Designing an antibody Fv against a TfoX/Sxy family protein

The target, a TfoX/Sxy family protein from Rhodobacterales: MSLSDGDIAFAVDLFADLGALTTRKMFGGMCLYHDGTVFALQSSDGRLYLKTKDPIGLFDSQTDQFHNMPYYAVPEDLLDDPDAACAAARTALMALA

The starting Fv: VH: QVQLQQSRAELARPGASVKMSCKASGYTDTYHEIQWVKQRPGQALEWIGYIFPELDITKNNQKFKDKATLTADKSSSTAYMQLSSLTSDDSAVYYCARVYDIRFYWGQGTTLTVSS VL: DIVLTQSPAILSVTPGDSVSLSCRASQSVEKMLHWYQQRSHESPRLLITYATKLNSGIPSRFSGNGSGTDFTLNINSVETEDFGMYFCQQLIDDPITFGGGTKLEIK

Predicted structure:
């Protein structure tokens, strides 16, 4: 399974309103950075995760963890809501600072 | 902070193999990625590849796929690089580095000298 | 592979001079570019991350600018401890690549 151009475009578009986005291929997939800080991971199957130590606080649920790393799956309802997805990303970024 | 301690300098003959180590200490998290980089005297650094022990993932620069084999022992927080079929072109300093966000945190380097 | 071309190869200056070092990428690396200092027989020392961000513990006389393909490292009022090699690194795509370096030497 490999990450498609469509998967990458979806991820970039979802978080576009954050601004200052940069991508880098890592972890067999792709990582998204805001102003040099990594905040999201897209696995090779296209699934999106946000970097957080508190998925329940961030998402109101314990979503799937990417292996043993501090990345938790973005809930399905946020994937169709860029404003909500970006709000979650901003919250995660502030906690990383 | 993670500190990386690399193994001692190596002297080897052409055709031999060597295995060098990169031990991480001062861990505060359960995962780490170890990058490997080659620097010949007076030359630019060259990326060899990485290993992510927690995910059991490795990736090599295609240039080094038949030269370098990356492994790790999670219980000792040690990454290894084996270089095979040594030639004089393999004489270099080899660095390991841990990546946090986009920042590389470098070990002190291991010098390999290949001479007949 | 993304090629990073640094210029000049050698830059001879007197302490107190201000200098600019260039790194040009063969294709856009956005802002995924780092600058390093390397003294003889030492590991690389990270100066600037993400093209413009000063790394913790690095003196403010160092700064970086640029994005895409053209990047500059600036050193305002060079001090004697600043002499050595400087190189850039791109991290946007594998293989990770490094520039050939600029040697900053005393005039």
């Amino acid at each position: 399974m490999s990450l498609s151009d469509g998967d990458i475009a979806f991820a970039v578009d979802l978080f576009a309103d954050l601004g200052a986005l940069t991508t880098r291929k890592m972890f067999g997939g792709m990582c998204l950075y805001h102003d040099g800080t990594v905040f999201a991971l897209q696995s090779s199957d296209g699934r999106l995760y946000l970097k957080t130590k508190d998925p329940i606080g961030l998402f109101d649920s314990q979503t799937d963890q990417f292996h043993n790393m501090p990345y938790y799956a973005v809930p399905e309802d946020l994937l169709d809501d860029p404003d909500a997805a970006c709000a979650a990303a901003r919250t995660a970024l502030m906690a990383l600072a | 902070q993670v500190q990386l301690q690399q193994s001692r300098a190596e002297l080897a003959r052409p055709g031999a193999s060597v295995k060098m180590s990169c031990k991480a200490s001062g861990y505060t998290d359960t995962y780490h990625e170890i990058q490997w980089v080659k620097q010949r005297p007076g030359q630019a650094l060259e990326w060899i590849g990485y290993i992510f022990p927690e995910l059991d993932i490795t990736k090599n620069n295609q240039k080094f796929k038949d030269k370098a084999t990356l492994t790790a022992d999670k219980s000792s927080s040690t990454a290894y690089m084996q270089l095979s079929s040594l030639t004089s072109d393999d004489s270099a300093v080899y660095y390991c580095a841990r990546v946090y966000d986009i920042r590389f945190y470098w070990g002190q380097g291991t010098t390999l000298t290949v001479s007949s | 592979d993304i090629v990073l071309t640094q210029s000049p190869a050698i830059l001879s200056v007197t302490p107190g001079d201000s200098v600019s070092l260039s790194c040009r990428a063969s294709q856009s690396v956005e802002k995924m570019l780092h600058w390093y200092q390397q003294r003889s027989h030492e590991s690389p020392r990270l100066l600037i991350t993400y093209a413009t961000k000063l790394n913790s513990g690095i003196p403010s006389r160092f700064s970086g600018n640029g994005s895409g393909t053209d990047f500059t490292l600036n050193i305002n009022s060079v001090e004697t401890e600043d002499f050595g090699m400087y190189f850039c690194q791109q991290l946007i795509d594998d293989p990770i690549t490094f520039g050939g370096g600029t040697k900053l030497e005393i005039k």

Binder residues are marked HC (heavy chain) or LC (light chain), and unmarked residues are the target's. Numbering is sequential along each chain, not by an antibody scheme. All structures and binding effects here are predicted rather than measured.

The site combines strand residues, including T22, R24, Y33 and V38, with loops bearing F27, D35 and F66 to P70. At the start, HC CDR1 and CDR2 meet the largely hydrophobic patch around F27 and M69, HC CDR3 reaches Y33 and V38, and the LC covers the more polar T22, R24 and D35. Each variant is compared with the reference, the best design so far.

What is the expected binding outcome of HC F52W with LC I92E?

Result: Probably diminished binding. HC F52 in CDR2 rests against F27 and M69, while LC I92 in CDR3 only grazes T23 and R24. Tryptophan may be too bulky for the patch, but the variant has no reliable pose to show this.

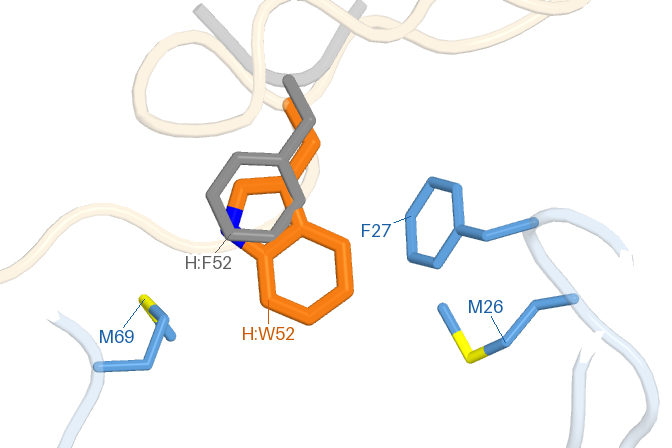
HC F52W beside M26, F27 and M69, with the old side chain gray, the new one orange and target residues blue. Each close-up shows one of several predicted models, with close polar atoms joined by dashes; the text goes by what most predictions agree on, which may be fewer bonds.

What happens to binding if we go with HC T30Y and LC Y50R?

Result: Predicted binding gets weaker. HC T30 in CDR1 hardly reaches N68, whereas LC Y50 in CDR2 hydrogen-bonds to T22 and lies against D35 and G36. Arginine could in principle pair with D35, but its placement is uncertain.

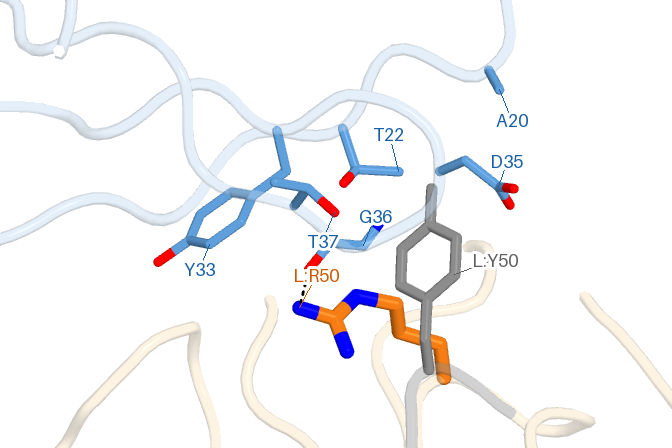
LC Y50R near T22, D35 and G36.

Does HC E54F with LC M32L, LC Y50K and LC L91Y reduce affinity for the target?

Result: Yes, predicted affinity drops sharply. In the reference, HC E54 hydrogen-bonds to N68, LC Y50 to T22 and the LC L91 backbone to R24, while LC M32 contacts T22 and R24. Disturbing so much of this network may explain why no dependable pose emerges.

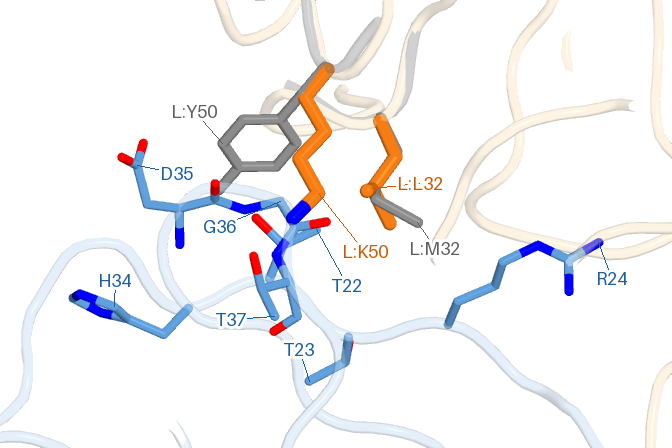
LC Y50K and LC M32L, overlaid on the earlier pose, near T22, R24 and D35.

How is the thermodynamic favourability of binding affected by HC Y31H and HC L55K?

Result: It is predicted to go down. HC Y31 in CDR1 covers M69, and HC L55 in CDR2 sits against F27, F66 and H67. More polar side chains plausibly suit this greasy surface poorly, though their contacts cannot be assigned.

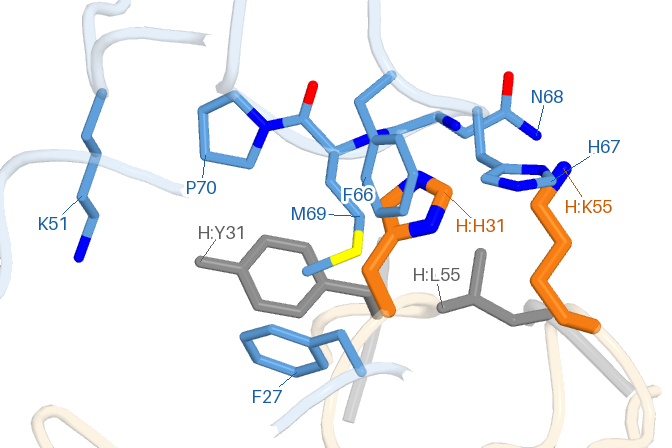
HC L55K and HC Y31H, overlaid on the earlier pose, near F27, F66 and M69.

Would HC H32Y, HC Y100D, LC I92L and LC P95E be a step backward for this binder?

Result: No, a large predicted step forward, and this variant replaces the starting design as the reference. LC L92 brushes T22 and K25 as well as T23 and R24. The other three positions, in HC CDR1 and the two CDR3 loops, make no lasting target contact before or after. Elsewhere, HC E54 gains a hydrogen bond to the N68 backbone and LC D94 settles against K25. The benefit may come indirectly, through loop shape or charge, and no single change can be credited.

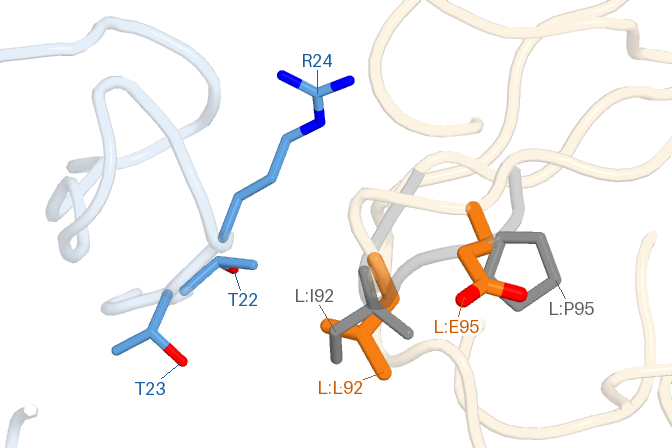
LC I92L and LC P95E, shown with T22, T23 and R24.

What do LC M32Y and LC L92E do to binding?

Result: They are predicted to impair it severely. LC M32 in CDR1 fits against T22, R24 and Y33, where a rigid ring may not substitute for flexible methionine. LC L92 touches the target only lightly, yet glutamate there again accompanies a loss. No trustworthy pose separates the two effects.

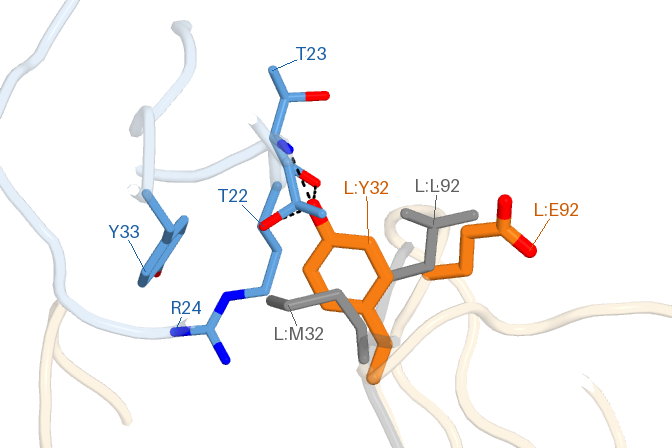
LC M32Y and LC L92E near T22, R24 and Y33.

What is the expected binding outcome of HC E33W with LC Y50H?

Result: Probably much diminished binding. HC E33 in CDR1 skims R24 and M26, and tryptophan might crowd them. Histidine may also fail to reproduce the LC Y50 bond to T22, but the new geometry is unresolved.

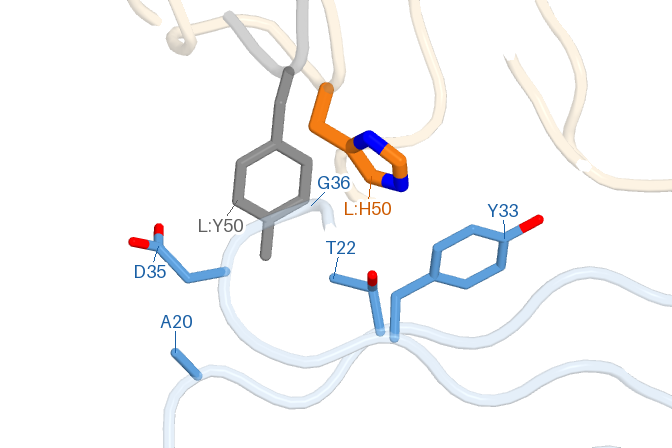
LC Y50H near T22, D35 and G36.

What happens to binding with HC F52W, LC Y50N, LC D93R and LC D94K?

Result: Modelled binding gets far weaker, with no convincing pose. The two LC CDR3 aspartates lie by R24 and K25, so making them positive could cause repulsion. The aromatic contacts of HC F52 with F27 and M69, and of LC Y50 with D35 and G36, are also at stake.

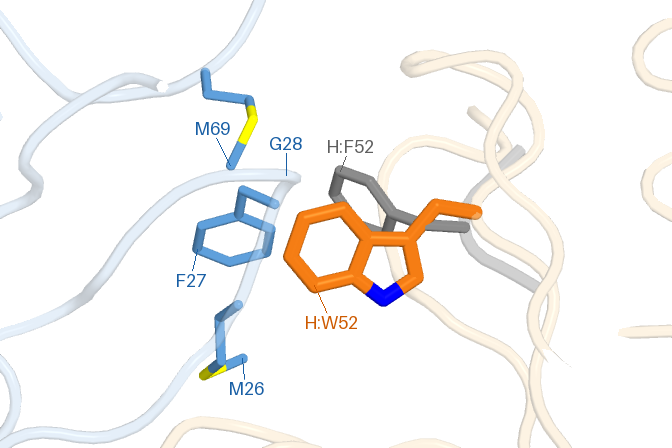
HC F52W, overlaid on the earlier pose, near M26, F27 and M69.

Do HC Y31H, HC L55V, HC D101P and LC Y50K reduce affinity?

Result: Yes, computed affinity falls greatly. The replaced residues contact, respectively, M69 and P70, the patch around F27, V38, and D35 and G36. Smaller side chains may leave gaps and proline may distort HC CDR3, although no reliable pose supports either idea.

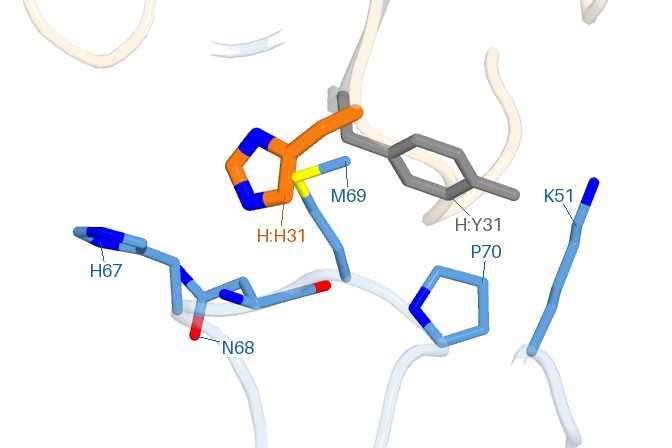
HC Y31H, overlaid on the earlier pose, near N68, M69 and P70.

How is the favourability of binding affected by HC D101S and LC D94L?

Result: It goes down in the prediction. HC S101 trades packing against V38 for a hydrogen bond to its backbone, and LC L94 meets M26 and F27 instead of K25. Other contacts rearrange, and HC E54 loses its bond to the N68 backbone. The new contacts apparently do not repay the losses, which include an acid beside K25.

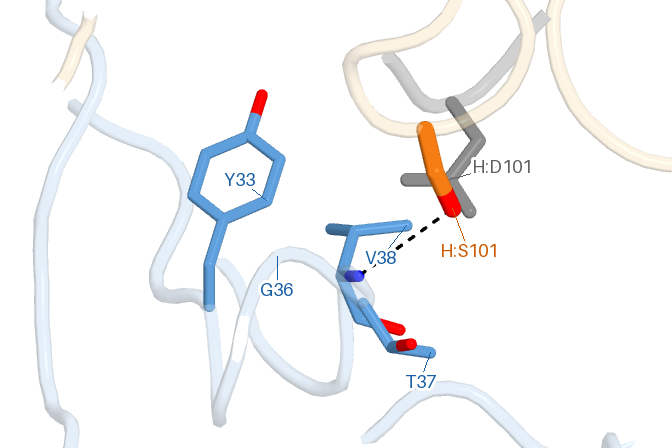
HC D101S near Y33, G36 and V38.

Would HC D101L, LC Y50W, LC D93E and LC D94E be a step backward?

Result: Yes, predicted binding worsens markedly. The glutamates keep the negative charge near R24 and K25 but are longer, tryptophan adds bulk by D35 and G36, and leucine removes an acid beside V38. Crowding is possible, but the pose is too uncertain to tell.

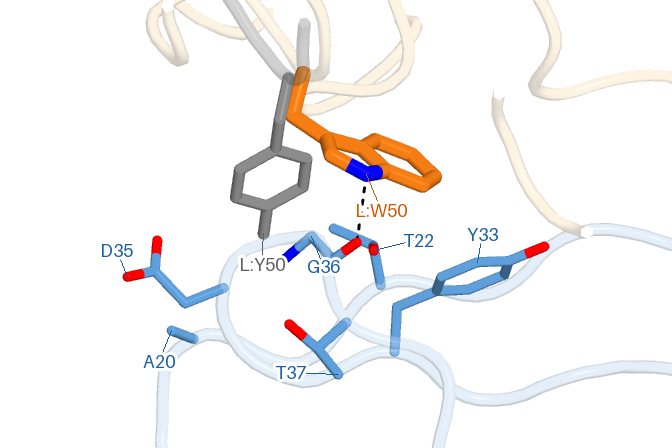
LC Y50W near T22, D35 and G36.

What do LC Y50A and LC D93S do to binding?

Result: They greatly enhance predicted binding, and this variant becomes the reference. LC A50 keeps only the G36 contact, and LC S93 just grazes R24, so local contacts do not explain the gain. Farther off, HC E33 now lies against M26 and F27 and hydrogen-bonds to the F27 backbone, while HC L55 eases away from F27 and F66 and LC L91 loses its R24 packing. The smaller side chains may let the Fv seat differently.

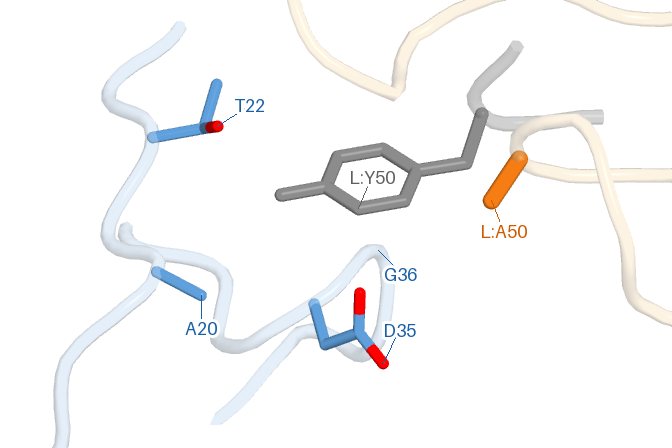
LC Y50A near T22, D35 and G36.

What is the expected binding outcome of HC V99A, LC E30I, LC K31R and LC L91P?

Result: Probably much diminished binding. In HC CDR3, alanine gives up valine's packing against M26, and in LC CDR1, isoleucine cannot make glutamate's hydrogen bond to T22. LC R31 keeps the salt bridge to D35, and LC P91 the backbone bond to R24. The pose shifts and HC I102 leaves Y33, so several losses may contribute.

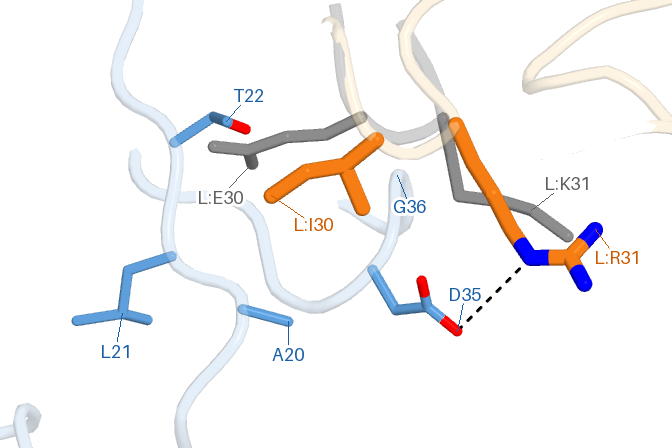
LC E30I and LC K31R near A20, T22 and D35, with the old binder overlaid on the new pose.

What happens to binding if we go with HC E54Y and HC D100Y?

Result: It is predicted to get far weaker. HC E54 rests against H67 and HC D100 brushes M26 and F27, but neither tyrosine finds a stable contact. HC E33 also loses its packing against M26 and F27, suggesting a looser hold on that loop.

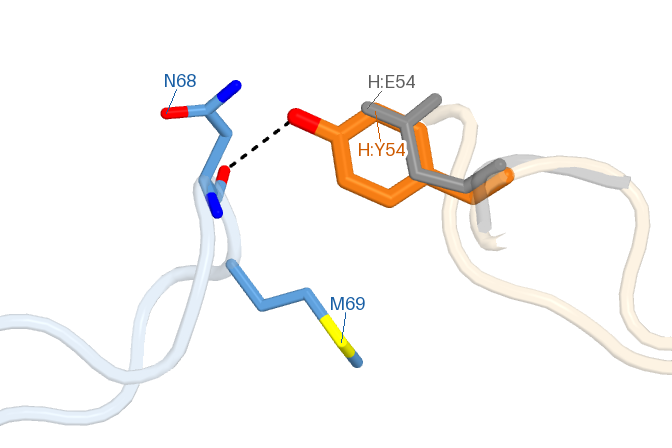
HC E54Y near N68 and M69, with the old binder overlaid on the new pose.

Do HC L55I and LC S93R reduce affinity?

Result: Yes, predicted affinity drops steeply. HC I55 sits more closely against F27 and H67, but LC R93 loses serine's light contact with R24, perhaps through charge repulsion. The pose moves, and HC E33 forms a salt bridge with R24 while giving up M26 and F27, apparently a poor exchange.

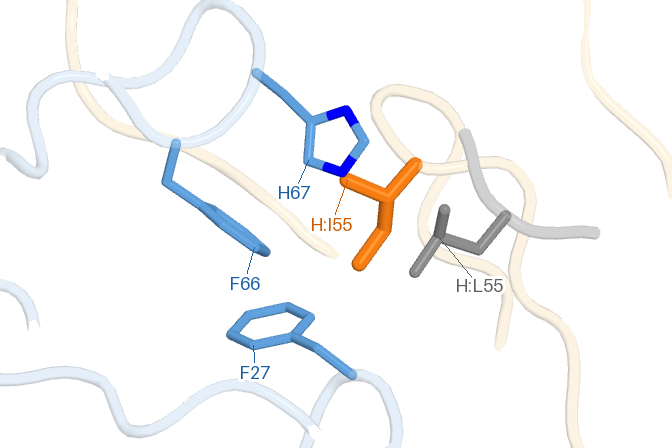
HC L55I near F27, F66 and H67.

How is the favourability of binding affected by HC V99L and LC A50Y?

Result: It is predicted to go up, making this variant the reference. HC L99 keeps the M26 contact with a larger hydrophobic side chain, and the restored LC Y50 covers D35 as well as G36. HC D101 gains a hydrogen bond to the V38 backbone. Together these seem to outweigh the lost contacts of HC E33 with M26, LC K31 with D35 and LC K53 with T37. Alanine at LC 50 is evidently not essential.

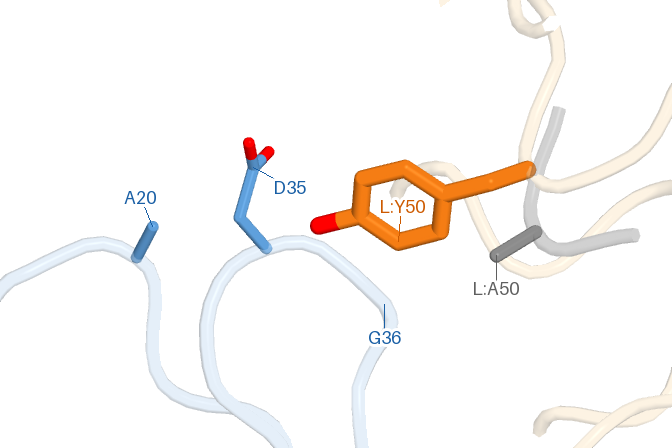
LC A50Y near A20, D35 and G36.

Would HC D101Y and HC I102F be a step backward?

Result: Yes, modelled binding worsens greatly. HC Y101 reaches F27, C31, M69 and Y71 but loses the hydrogen bond to the V38 backbone, while HC F102 contacts Y33 and G36 as isoleucine does. HC Y31 gains contacts, but HC F52 leaves M69 and HC L55 leaves H67. The added bulk may displace better-fitting interactions.

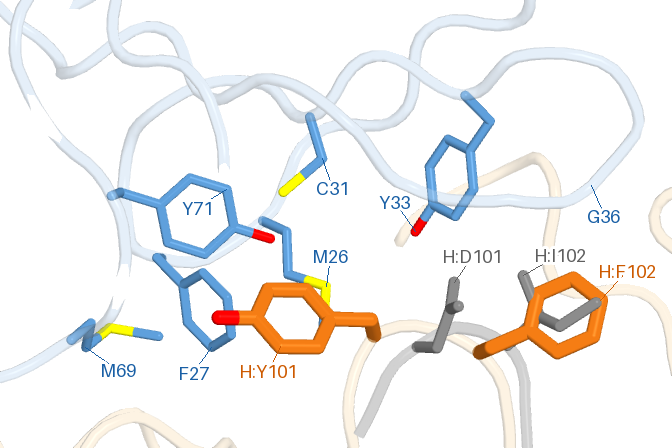
HC D101Y and HC I102F near F27, Y33, M69 and Y71.

The best design overall carries HC H32Y, HC V99L, HC Y100D, LC I92L, LC D93S and LC P95E. Its interface is confidently modelled, and it is predicted to bind far better than the start.

Its sequence: VH: QVQLQQSRAELARPGASVKMSCKASGYTDTYYEIQWVKQRPGQALEWIGYIFPELDITKNNQKFKDKATLTADKSSSTAYMQLSSLTSDDSAVYYCARLDDIRFYWGQGTTLTVSS VL: DIVLTQSPAILSVTPGDSVSLSCRASQSVEKMLHWYQQRSHESPRLLITYATKLNSGIPSRFSGNGSGTDFTLNINSVETEDFGMYFCQQLLSDEITFGGGTKLEIK

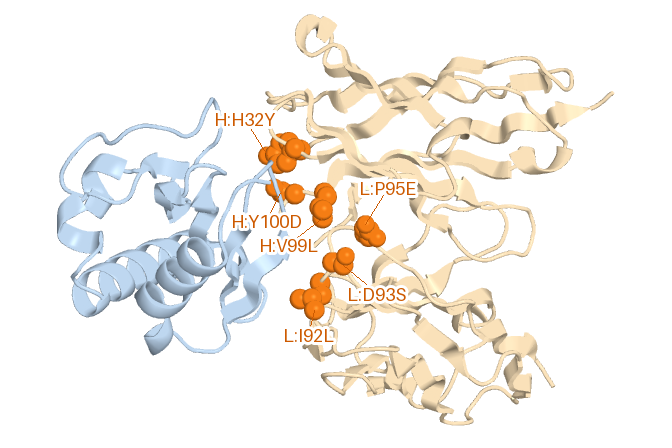
The final complex, with the target pale blue, the binder pale orange and side chains that differ from the start as orange spheres.

What does this target want from a binder?

The predictions favor hydrophobic cover for its exposed loops and strand: aromatic HC Y31 and HC F52 around M69 and F27, and aliphatic HC L55 on H67, HC L99 on M26 and HC I102 on Y33, with flexible LC M32 against T22 and Y33. They also favor polar anchors, with HC E33 and HC D101 bonding to the F27 and V38 backbones, LC E30 to T22 and LC K53 to D35. The backbones of LC L91 and LC S93 hold R24, and acidic LC D94 lies against K25. LC 50 accepts tyrosine or alanine.

The predictions disfavor positive charge in LC CDR3 near R24 and K25, glutamate at LC 92, tryptophan at HC 52, and aromatic replacements for the acids at HC 33, 54, 100 and 101. Because every variant combines changes, these preferences are inferences, but they point to a snug fit around M26 and F27 with hydrogen bonds preserved, rather than to extra bulk.